User: How can a nanobody grip a surface of strands and loops where charged side chains lie among small polar and hydrophobic ones? The target is a 3-keto-disaccharide hydrolase domain-containing protein from Verrucomicrobiota.

Target sequence: MRTRLSALLLGLATLGAADAPKTLSEAPATLLAQTDKLVGADEMTKGSPALAWKIAKGRWERTTLGTSGAELPADKNNAVIRLPVKLESFVLAFDVRLDGAASLAFTINNAKEQLARVIIAPTHVSLRRDDYDGNGPEKAFTLFTQPMSIDAGTWHTVVFEMVGDTVVLTVDGKISGWGSEPAYAKEIRANPGFHIDGTFATVRNVRLWTAKAEPKPTWAEKKGALPRPLEKPRK

Starting nanobody: DVQLQASGGGSVQAGGSLRLSCVASQNKGPIIYMGWYRQVPGSQRERVALIFADVLYYAGSVEGRFTISRDNAKNSIYLQMNNLKPEDSAVYYCRAFTDGIYWGQGTQVTVSS

The predicted pose of the binder on its target:
């Protein structure tokens, strides 16, 4: 058998470097979401097929490592890239490497405002509810934070899940937190994106899946084993 | 693997100029981002200048005096250092970001009062 399949298997063996990613079509492990259909996948590397990313701010460059972003000095604001899609329940996964940036955030919006974000910083990872109504006394606050060292030049995996009123963050397959906001169940979700504070950080292997409206049957048990979400400050 | 070779250091009087060079030994296509760092004994390396794609970044202490540039055909970057001050004395290192992170060997810069 001298087919292209044999060459592909030999090519995978040749690519057998420890850092080679698994197929981007494989759904990540989840705690909350029943992962459904693949919406899109992007290695984020030079020469690989790209999703329809829109650069809102900063300088972004596809490299052999992934897509790196940095603030432009004149912007005096984070570098921002977004994927212009609308979502219901979903799962998003990516790898991130900090190389001098103060942080990388993943964000998900409603039609106008940011709903939630994941923050990856040298000193911690966190999950935050944003001030998505823009007009009221609603303020952003942290749902979950884990102090940890994120060393420059190291890769970390991130999985974000959003189903109904609930969000889940998992970092490196083992550091998980969650939170709930009743208003999330009513919001249209849109334009998942990355914000980079400083110069620079790199993302790769972005995958976006739909999820079923119902959480996994095991979610209630898994939730009980996770840290309780932080509460909105009363004052 | 990429080998980086830095050169162009030396001694100069305050107010003088030096030009550092850093050559990558293997051509794996254009080097998208490279930088210059410096270190005085007992301190950590600090970033002096960085090229990221077509954008240039400088430490505040060298802005307006130093210029980073590159020659993609030679896989090289340069640091033109003008109006040198004694505080600029350090070992200067180049760093490249390609399929990995690579450091050059240092080149000493000494600025006399």
């Amino acid at each position: 058998m001298r087919t292209r399949l044999s060459a592909l298997l030999l090519g995978l063996a040749t690519l057998g470097a420890a850092d080679a990613p698994k197929t981007l079509s494989e759904a990540p492990a989840t705690l909350l979401a029943q992962t459904d259909k693949l919406v899109g996948a992007d290695e984020m590397t030079k020469g690989s097929p790209a999703l329809a990313w829109k650069i809102a701010k900063g300088r972004w460059e596809r490299t052999t490592l992934g897509t790196s972003g940095a603030e432009l000095p004149a912007d005096k604001n984070n570098a921002v890239i977004r994927l212009p899609v609308k979502l219901e329940s979903f799962v998003l996964a990516f790898d991130v490497r900090l190389d001098g940036a103060a942080s990388l955030a993943f964000t998900i919006n409603n039609a106008k405002e940011q709903l939630a974000r994941v923050i990856i910083a040298p000193t911690h990872v966190s999950l935050r509810r944003d001030d998505y109504d823009g007009n009221g006394p609603e303020k952003a606050f942290t749902l979950f934070t884990q102090p940890m060292s994120i060393d420059a030049g190291t890769w970390h995996t991130v999985v974000f899940e959003m189903v109904g009123d609930t969000v889940v963050l998992t970092v490196d397959g083992k550091i998980s937190g969650w939170g709930s906001e009743p208003a999330y169940a009513k919001e249209i979700r849109a334009n998942p994106g990355f914000h980079i504070d400083g110069t620079f950080a790199t993302v790769r292997n972005v995958r976006l899946w739909t999820a079923k409206a119902e959480p996994k049957p095991t979610w209630a048990e898994k939730k009980g084993a996770l840290p309780r979400p932080l509460e909105k400050p009363r004052k | 693997d990429v080998q980086l070779q830095a050169s162009g250091g030396g001694s100069v009087q305050a107010g003088g100029s030096l030009r550092l060079s850093c050559v990558a030994s293997q051509n794996k296509g254009p080097i998208i981002y490279m930088g210059w760092y410096r270190q005085v004994p007992g301190s950590q390396r600090e970033r002096v200048a960085l090229i990221f794609a077509d954008v240039l970044y400088y430490a505040g202490s060298v802005e307006g005096r130093f210029t980073i540039s590159r020659d993609n055909a030679k896989n090289s970057i340069y640091l033109q250092m003008n109006n040198l001050k004694p505080e600029d004395s350090a070992v200067y290192y180049c760093r490249a970001f390609t399929d990995g992170i690579y450091w050059g060997q240092g080149t000493q810069v000494t600025v006399s009062s």

Model: It has to cover nonpolar surface without burying charges that lack partners. All structures and outcomes here are computed rather than measured, so real binding may differ. Numbering is sequential along each chain, with no antibody scheme. The starting nanobody, our first baseline, has no reliably predicted placement on the target.

User: What consequence does Ala53Asn + Phe97Val have for binding?

Model: Predicted binding becomes weaker. The mutations add an amide to CDR2 and remove an aromatic ring from CDR3. Neither design docks convincingly, so contacts cannot explain the loss, and the baseline stays.

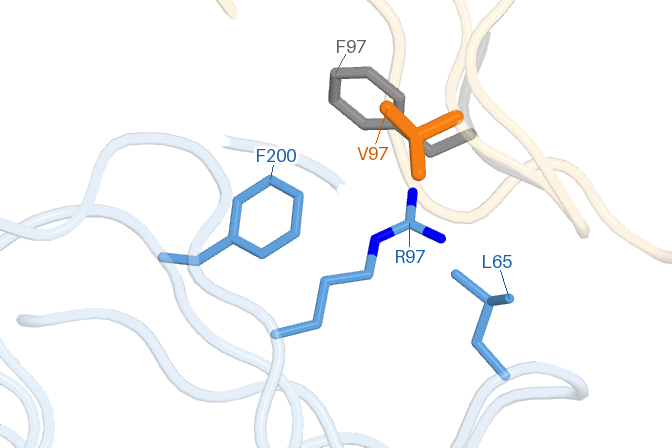
Phe97Val near target Leu65, Arg97 and Phe200, with the old side chain gray, the new one orange and target residues blue. Here and below, any dashes link polar atoms that lie close in one sampled model; the discussion ignores those that don't recur across predictions.

User: Is the nanobody a worse binder than the baseline after Leu50Tyr + Tyr57Arg?

Model: Yes, it is predicted to bind worse. CDR2 gains bulk at one position and positive charge at the other, but without a trustworthy pose the cause is unclear. Both mutations are dropped.

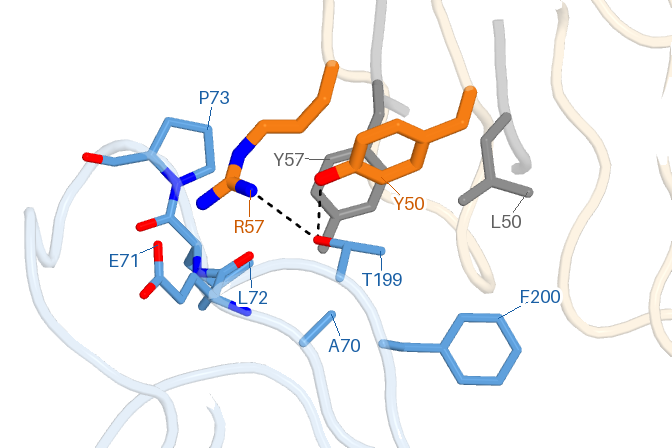
Leu50Tyr + Tyr57Arg beside target Glu71, Leu72, Thr199 and Phe200.

User: If the Tyr33Phe + Asp99Glu candidate were made, would it lose grip?

Model: No, its modelled grip tightens greatly, and it becomes the baseline. A defined pose emerges, with Phe33 in CDR1 resting against target Glu61, Thr63, Ser68 and Phe200. Glu99 in CDR3 forms a backbone hydrogen bond with target Arg97. Losing the hydroxyl may make the ring easier to bury, though this candidate cannot separate the two mutations.

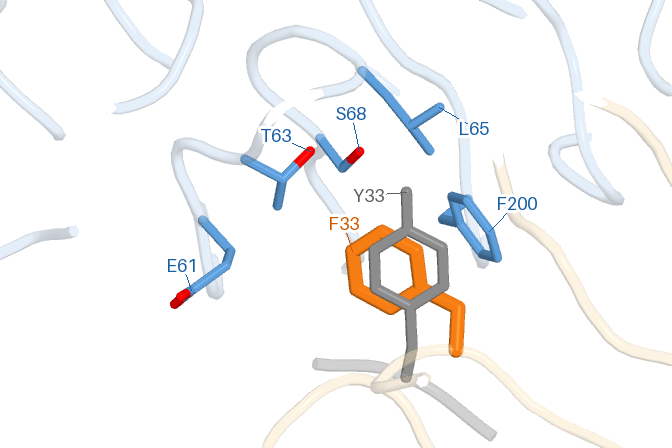
Tyr33Phe among target Glu61, Thr63, Ser68 and Phe200.

User: Is Phe33Trp expected to enhance or reduce affinity?

Model: It is expected to reduce it sharply. The binder's phenyl ring fits against target Phe200 and its polar neighbours, whereas the tryptophan candidate cannot be placed with confidence. The indole is probably too large, and Phe33 stays.

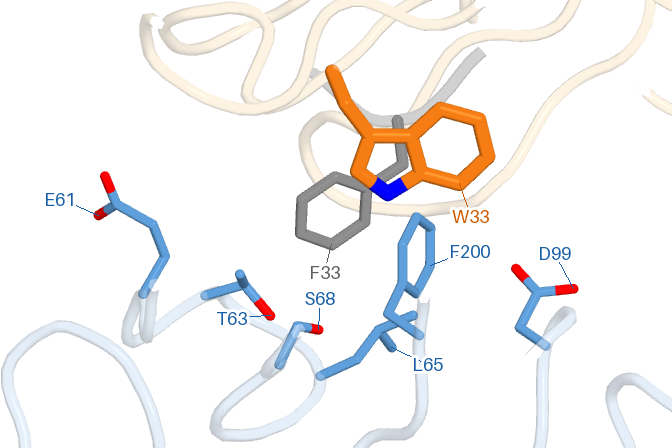
Phe33Trp with target Glu61, Thr63, Ser68 and Phe200.

User: Tell me what Gly29Asp does to affinity.

Model: It raises predicted affinity and joins the baseline. Neither residue at this CDR1 position keeps contact with the target, so the interface offers no explanation. Replacing a flexible glycine might steady the loop.

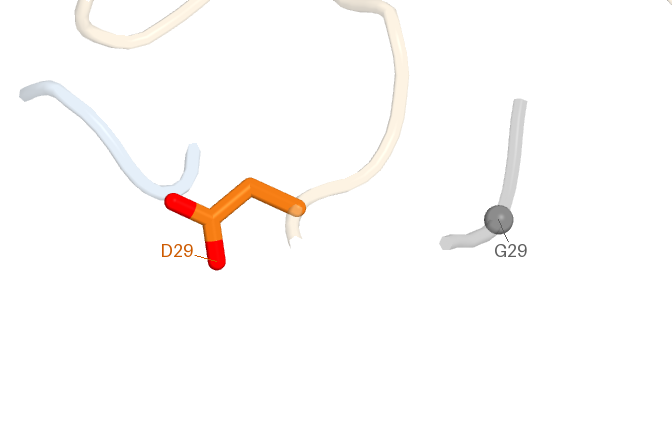
Gly29Asp, with the old binder overlaid on the new pose and no target residue close enough to draw.

User: What does Phe97Arg + Ile101Asp do to binding?

Model: Predicted binding is about unchanged, so the baseline stays. In CDR3, the arginine lies against target Asp99 and Phe200 as the phenylalanine does, and adds a salt bridge to that aspartate. Binder position 101 loses its contact with target Gly153. The pose also shifts: binder Ile32 reaches target Glu61 and Phe200, while binder Phe33 trades target Glu61 and Ser68 for Thr199. The gains and losses may cancel.

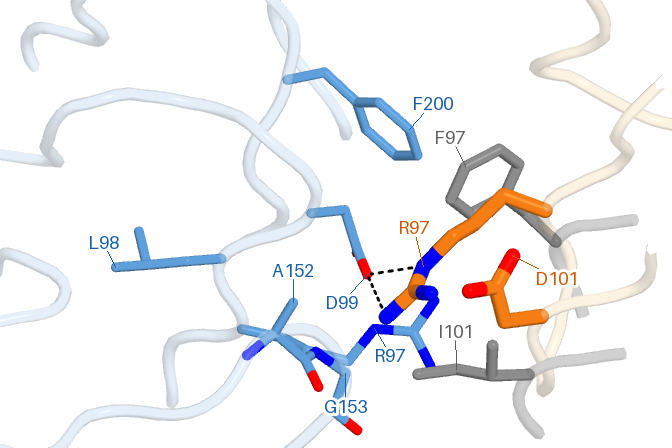
Phe97Arg + Ile101Asp near target Arg97, Asp99, Gly153 and Phe200.

User: With Phe97Arg alone, is it a worse binder than the baseline?

Model: Yes, it is predicted to bind far worse and is rejected. The ring that meets target Asp99 and Phe200 is gone, and no dependable pose remains. Ile101Asp therefore seems to compensate in the previous candidate, perhaps by balancing the loop's charge.

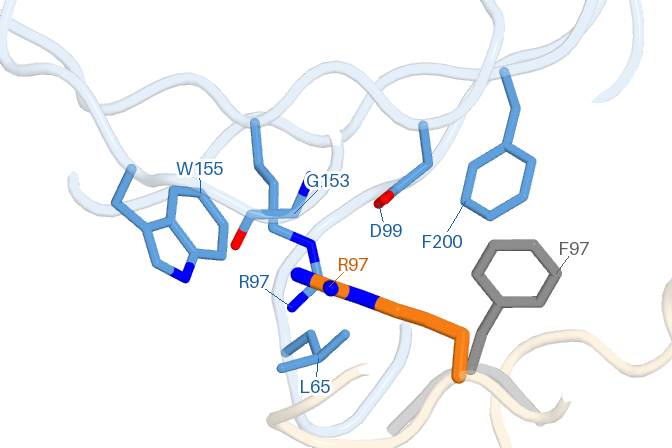
Phe97Arg overlaid on the earlier pose, near target Arg97, Asp99, Trp155 and Phe200.

User: Would Ile31Phe + Phe33Tyr loosen its hold?

Model: Yes, the computed hold loosens greatly, and neither mutation is kept. Binder position 31 has no lasting target contact either way. Binder Tyr33 retains target Phe200 but loses Glu61, Thr63 and Ser68, and binder Leu50 leaves target Phe200. Framework Arg47 switches from packing to hydrogen bonding with target Thr199, and binder Ile101 reaches target Ala152, without making up the loss. The restored hydroxyl is the likelier cause, although it is not isolated here.

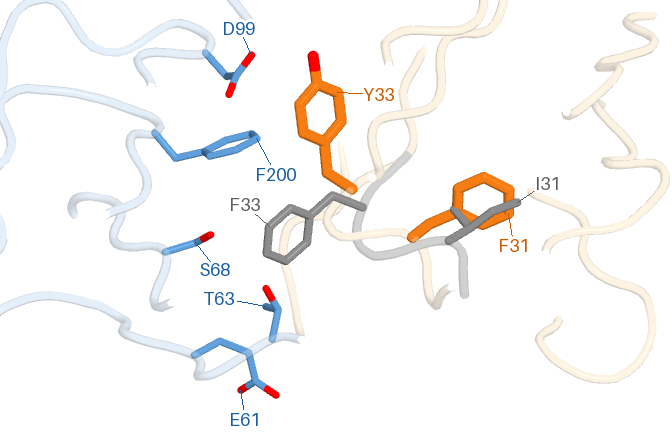
Ile31Phe + Phe33Tyr with target Glu61, Thr63, Ser68 and Phe200.

User: Should Phe97Leu + Thr98Arg be affinity-enhancing or affinity-reducing?

Model: It is expected to be strongly reducing, so the baseline stands. Binder Leu97 still meets target Phe200 but no longer target Asp99. Binder Thr98 has a backbone hydrogen bond with target Arg97, whereas its replacement only grazes target Leu65. Binder Phe33 also loses target Glu61. Poorer packing, a disturbed CDR3 backbone or both could be responsible.

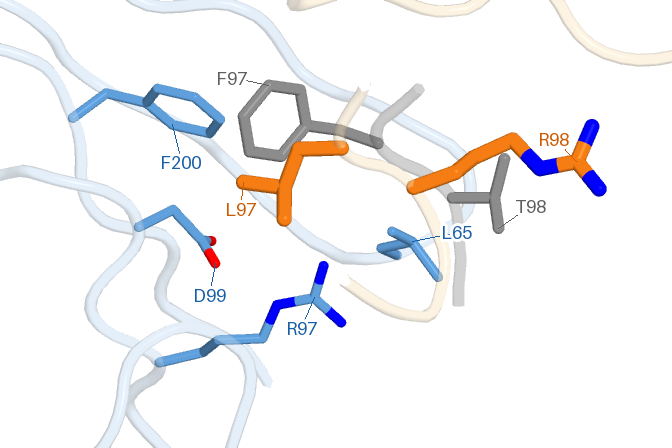
Phe97Leu + Thr98Arg beside target Leu65, Arg97, Asp99 and Phe200.

User: Tell me how Pro30Asn affects affinity.

Model: It lowers predicted affinity, and the baseline is retained. The CDR1 proline makes no stable contact, and the asparagine merely brushes target Thr64. Target Glu61 now touches binder Phe52 instead of Phe33, and binder Arg47 exchanges packing for a hydrogen bond with target Thr199. Removing proline may loosen the loop that presents Phe33.

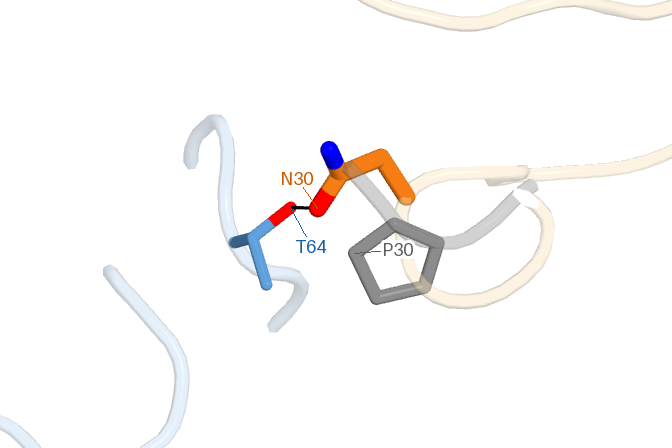
Pro30Asn next to target Thr64.

User: What consequence does Pro30Asn + Ile31Phe have?

Model: Predicted binding becomes stronger, and this candidate is the new baseline. Neither position holds the target directly, before or after. Elsewhere, binder Ile32 gains target Glu61, binder Glu99 forms a salt bridge with target Arg204, and binder Arg47 again swaps packing for a hydrogen bond with target Thr199. Since Pro30Asn alone is unfavorable, Phe31 makes the difference in this setting, possibly by reshaping CDR1.

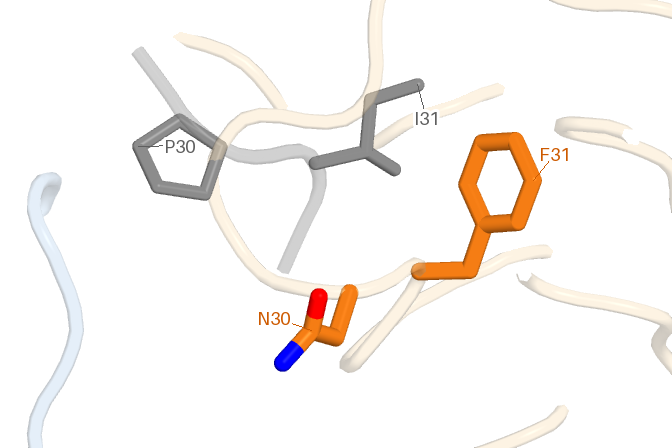
Pro30Asn + Ile31Phe, with the old binder overlaid on the new pose and no target residue within drawing range.

User: Does Leu56Ala + Ile101Asp make it a worse binder than that baseline?

Model: Yes, it is predicted to bind far worse, with no credible pose, and is discarded. Leu56 in CDR2 has no persistent target contact, while binder Ile101 lies against target Gly153. A charge may suit that spot poorly, or trimming the leucine may deprive CDR2 of support.

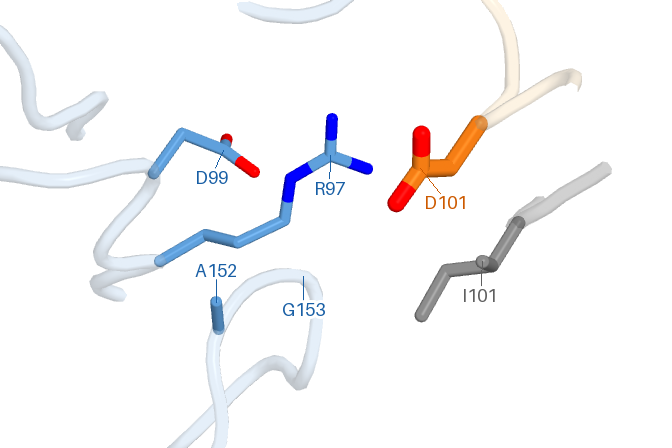
Ile101Asp overlaid on the earlier pose, near target Arg97, Asp99, Ala152 and Gly153.

User: Would a Lys28Ile + Phe97Arg candidate lose grip?

Model: Yes, its modelled grip loosens severely, and the baseline stays. Lys28 in CDR1 does not steadily touch the target, but binder Phe97 covers target Asp99 and Phe200. Placement becomes uncertain, as with Phe97Arg alone, so the arginine is the main suspect.

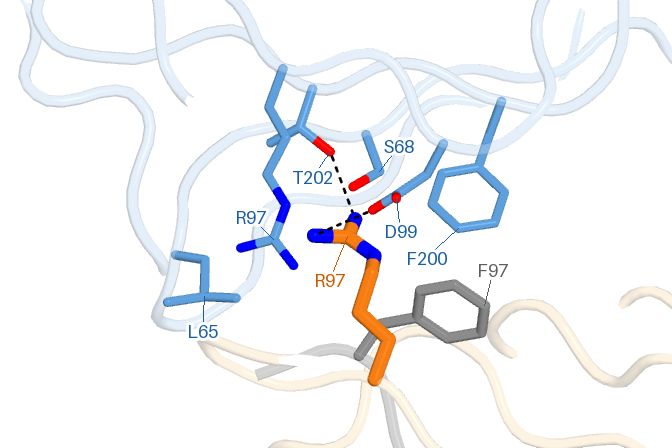
Phe97Arg among target Leu65, Arg97, Asp99 and Phe200.

User: Is Phe52Leu + Asp54Lys expected to enhance or reduce affinity?

Model: It is expected to reduce it greatly and is not adopted. In the baseline's CDR2, Phe52 spans target Arg59, Ser68, Gly69, Ala70 and Phe200, and binder Asp54 forms a salt bridge with target Arg59. The candidate has no reliable pose. Leucine offers less surface and lysine would probably repel the arginine, so either could contribute.

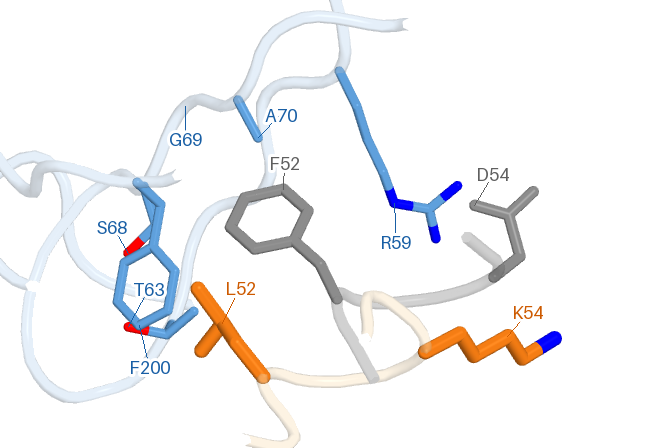
Phe52Leu + Asp54Lys near target Arg59, Ser68, Gly69, Ala70 and Phe200.

User: Which design is best overall?

Model: The one carrying Gly29Asp + Pro30Asn + Ile31Phe + Tyr33Phe + Asp99Glu. It is predicted to bind far better than the start, with moderate confidence in its interface.

Its sequence: DVQLQASGGGSVQAGGSLRLSCVASQNKDNFIFMGWYRQVPGSQRERVALIFADVLYYAGSVEGRFTISRDNAKNSIYLQMNNLKPEDSAVYYCRAFTEGIYWGQGTQVTVSS

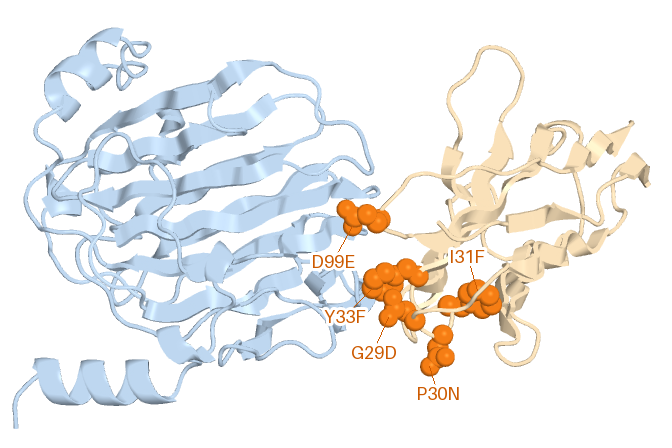
The whole final complex, with the target pale blue, the binder pale orange and side chains that differ from the start as orange spheres.

User: What does this target want from a binder?

Model: The predictions favor a hydrophobic cluster around target Phe200, built from binder Phe33, Phe52 and Phe97 together with Leu50. Binder Ile32, Val55 and Ile101 add nonpolar contacts around it.

They also favor matched polar partners. Binder Asp54 pairs with target Arg59, binder Glu99 with target Arg204, and binder Arg95 with target Asp99, although it also lies near the like charge of target Arg97. Binder Arg47 and Tyr57 hydrogen bond to target loops, and binder Thr98 and Glu99 make backbone hydrogen bonds with target Arg97. Most of these roles are read from the modelled interface rather than from single mutations. In CDR1, Asp29 and the Asn30 and Phe31 pair appear to help indirectly.

In the binder, the predictions argue against tryptophan and probably tyrosine at 33, uncompensated arginine at 97, and Asn30 alone. Smaller side chains at 52 or 97, lysine at 54 and arginine at 98 also look unfavorable, though that evidence comes only from paired mutations.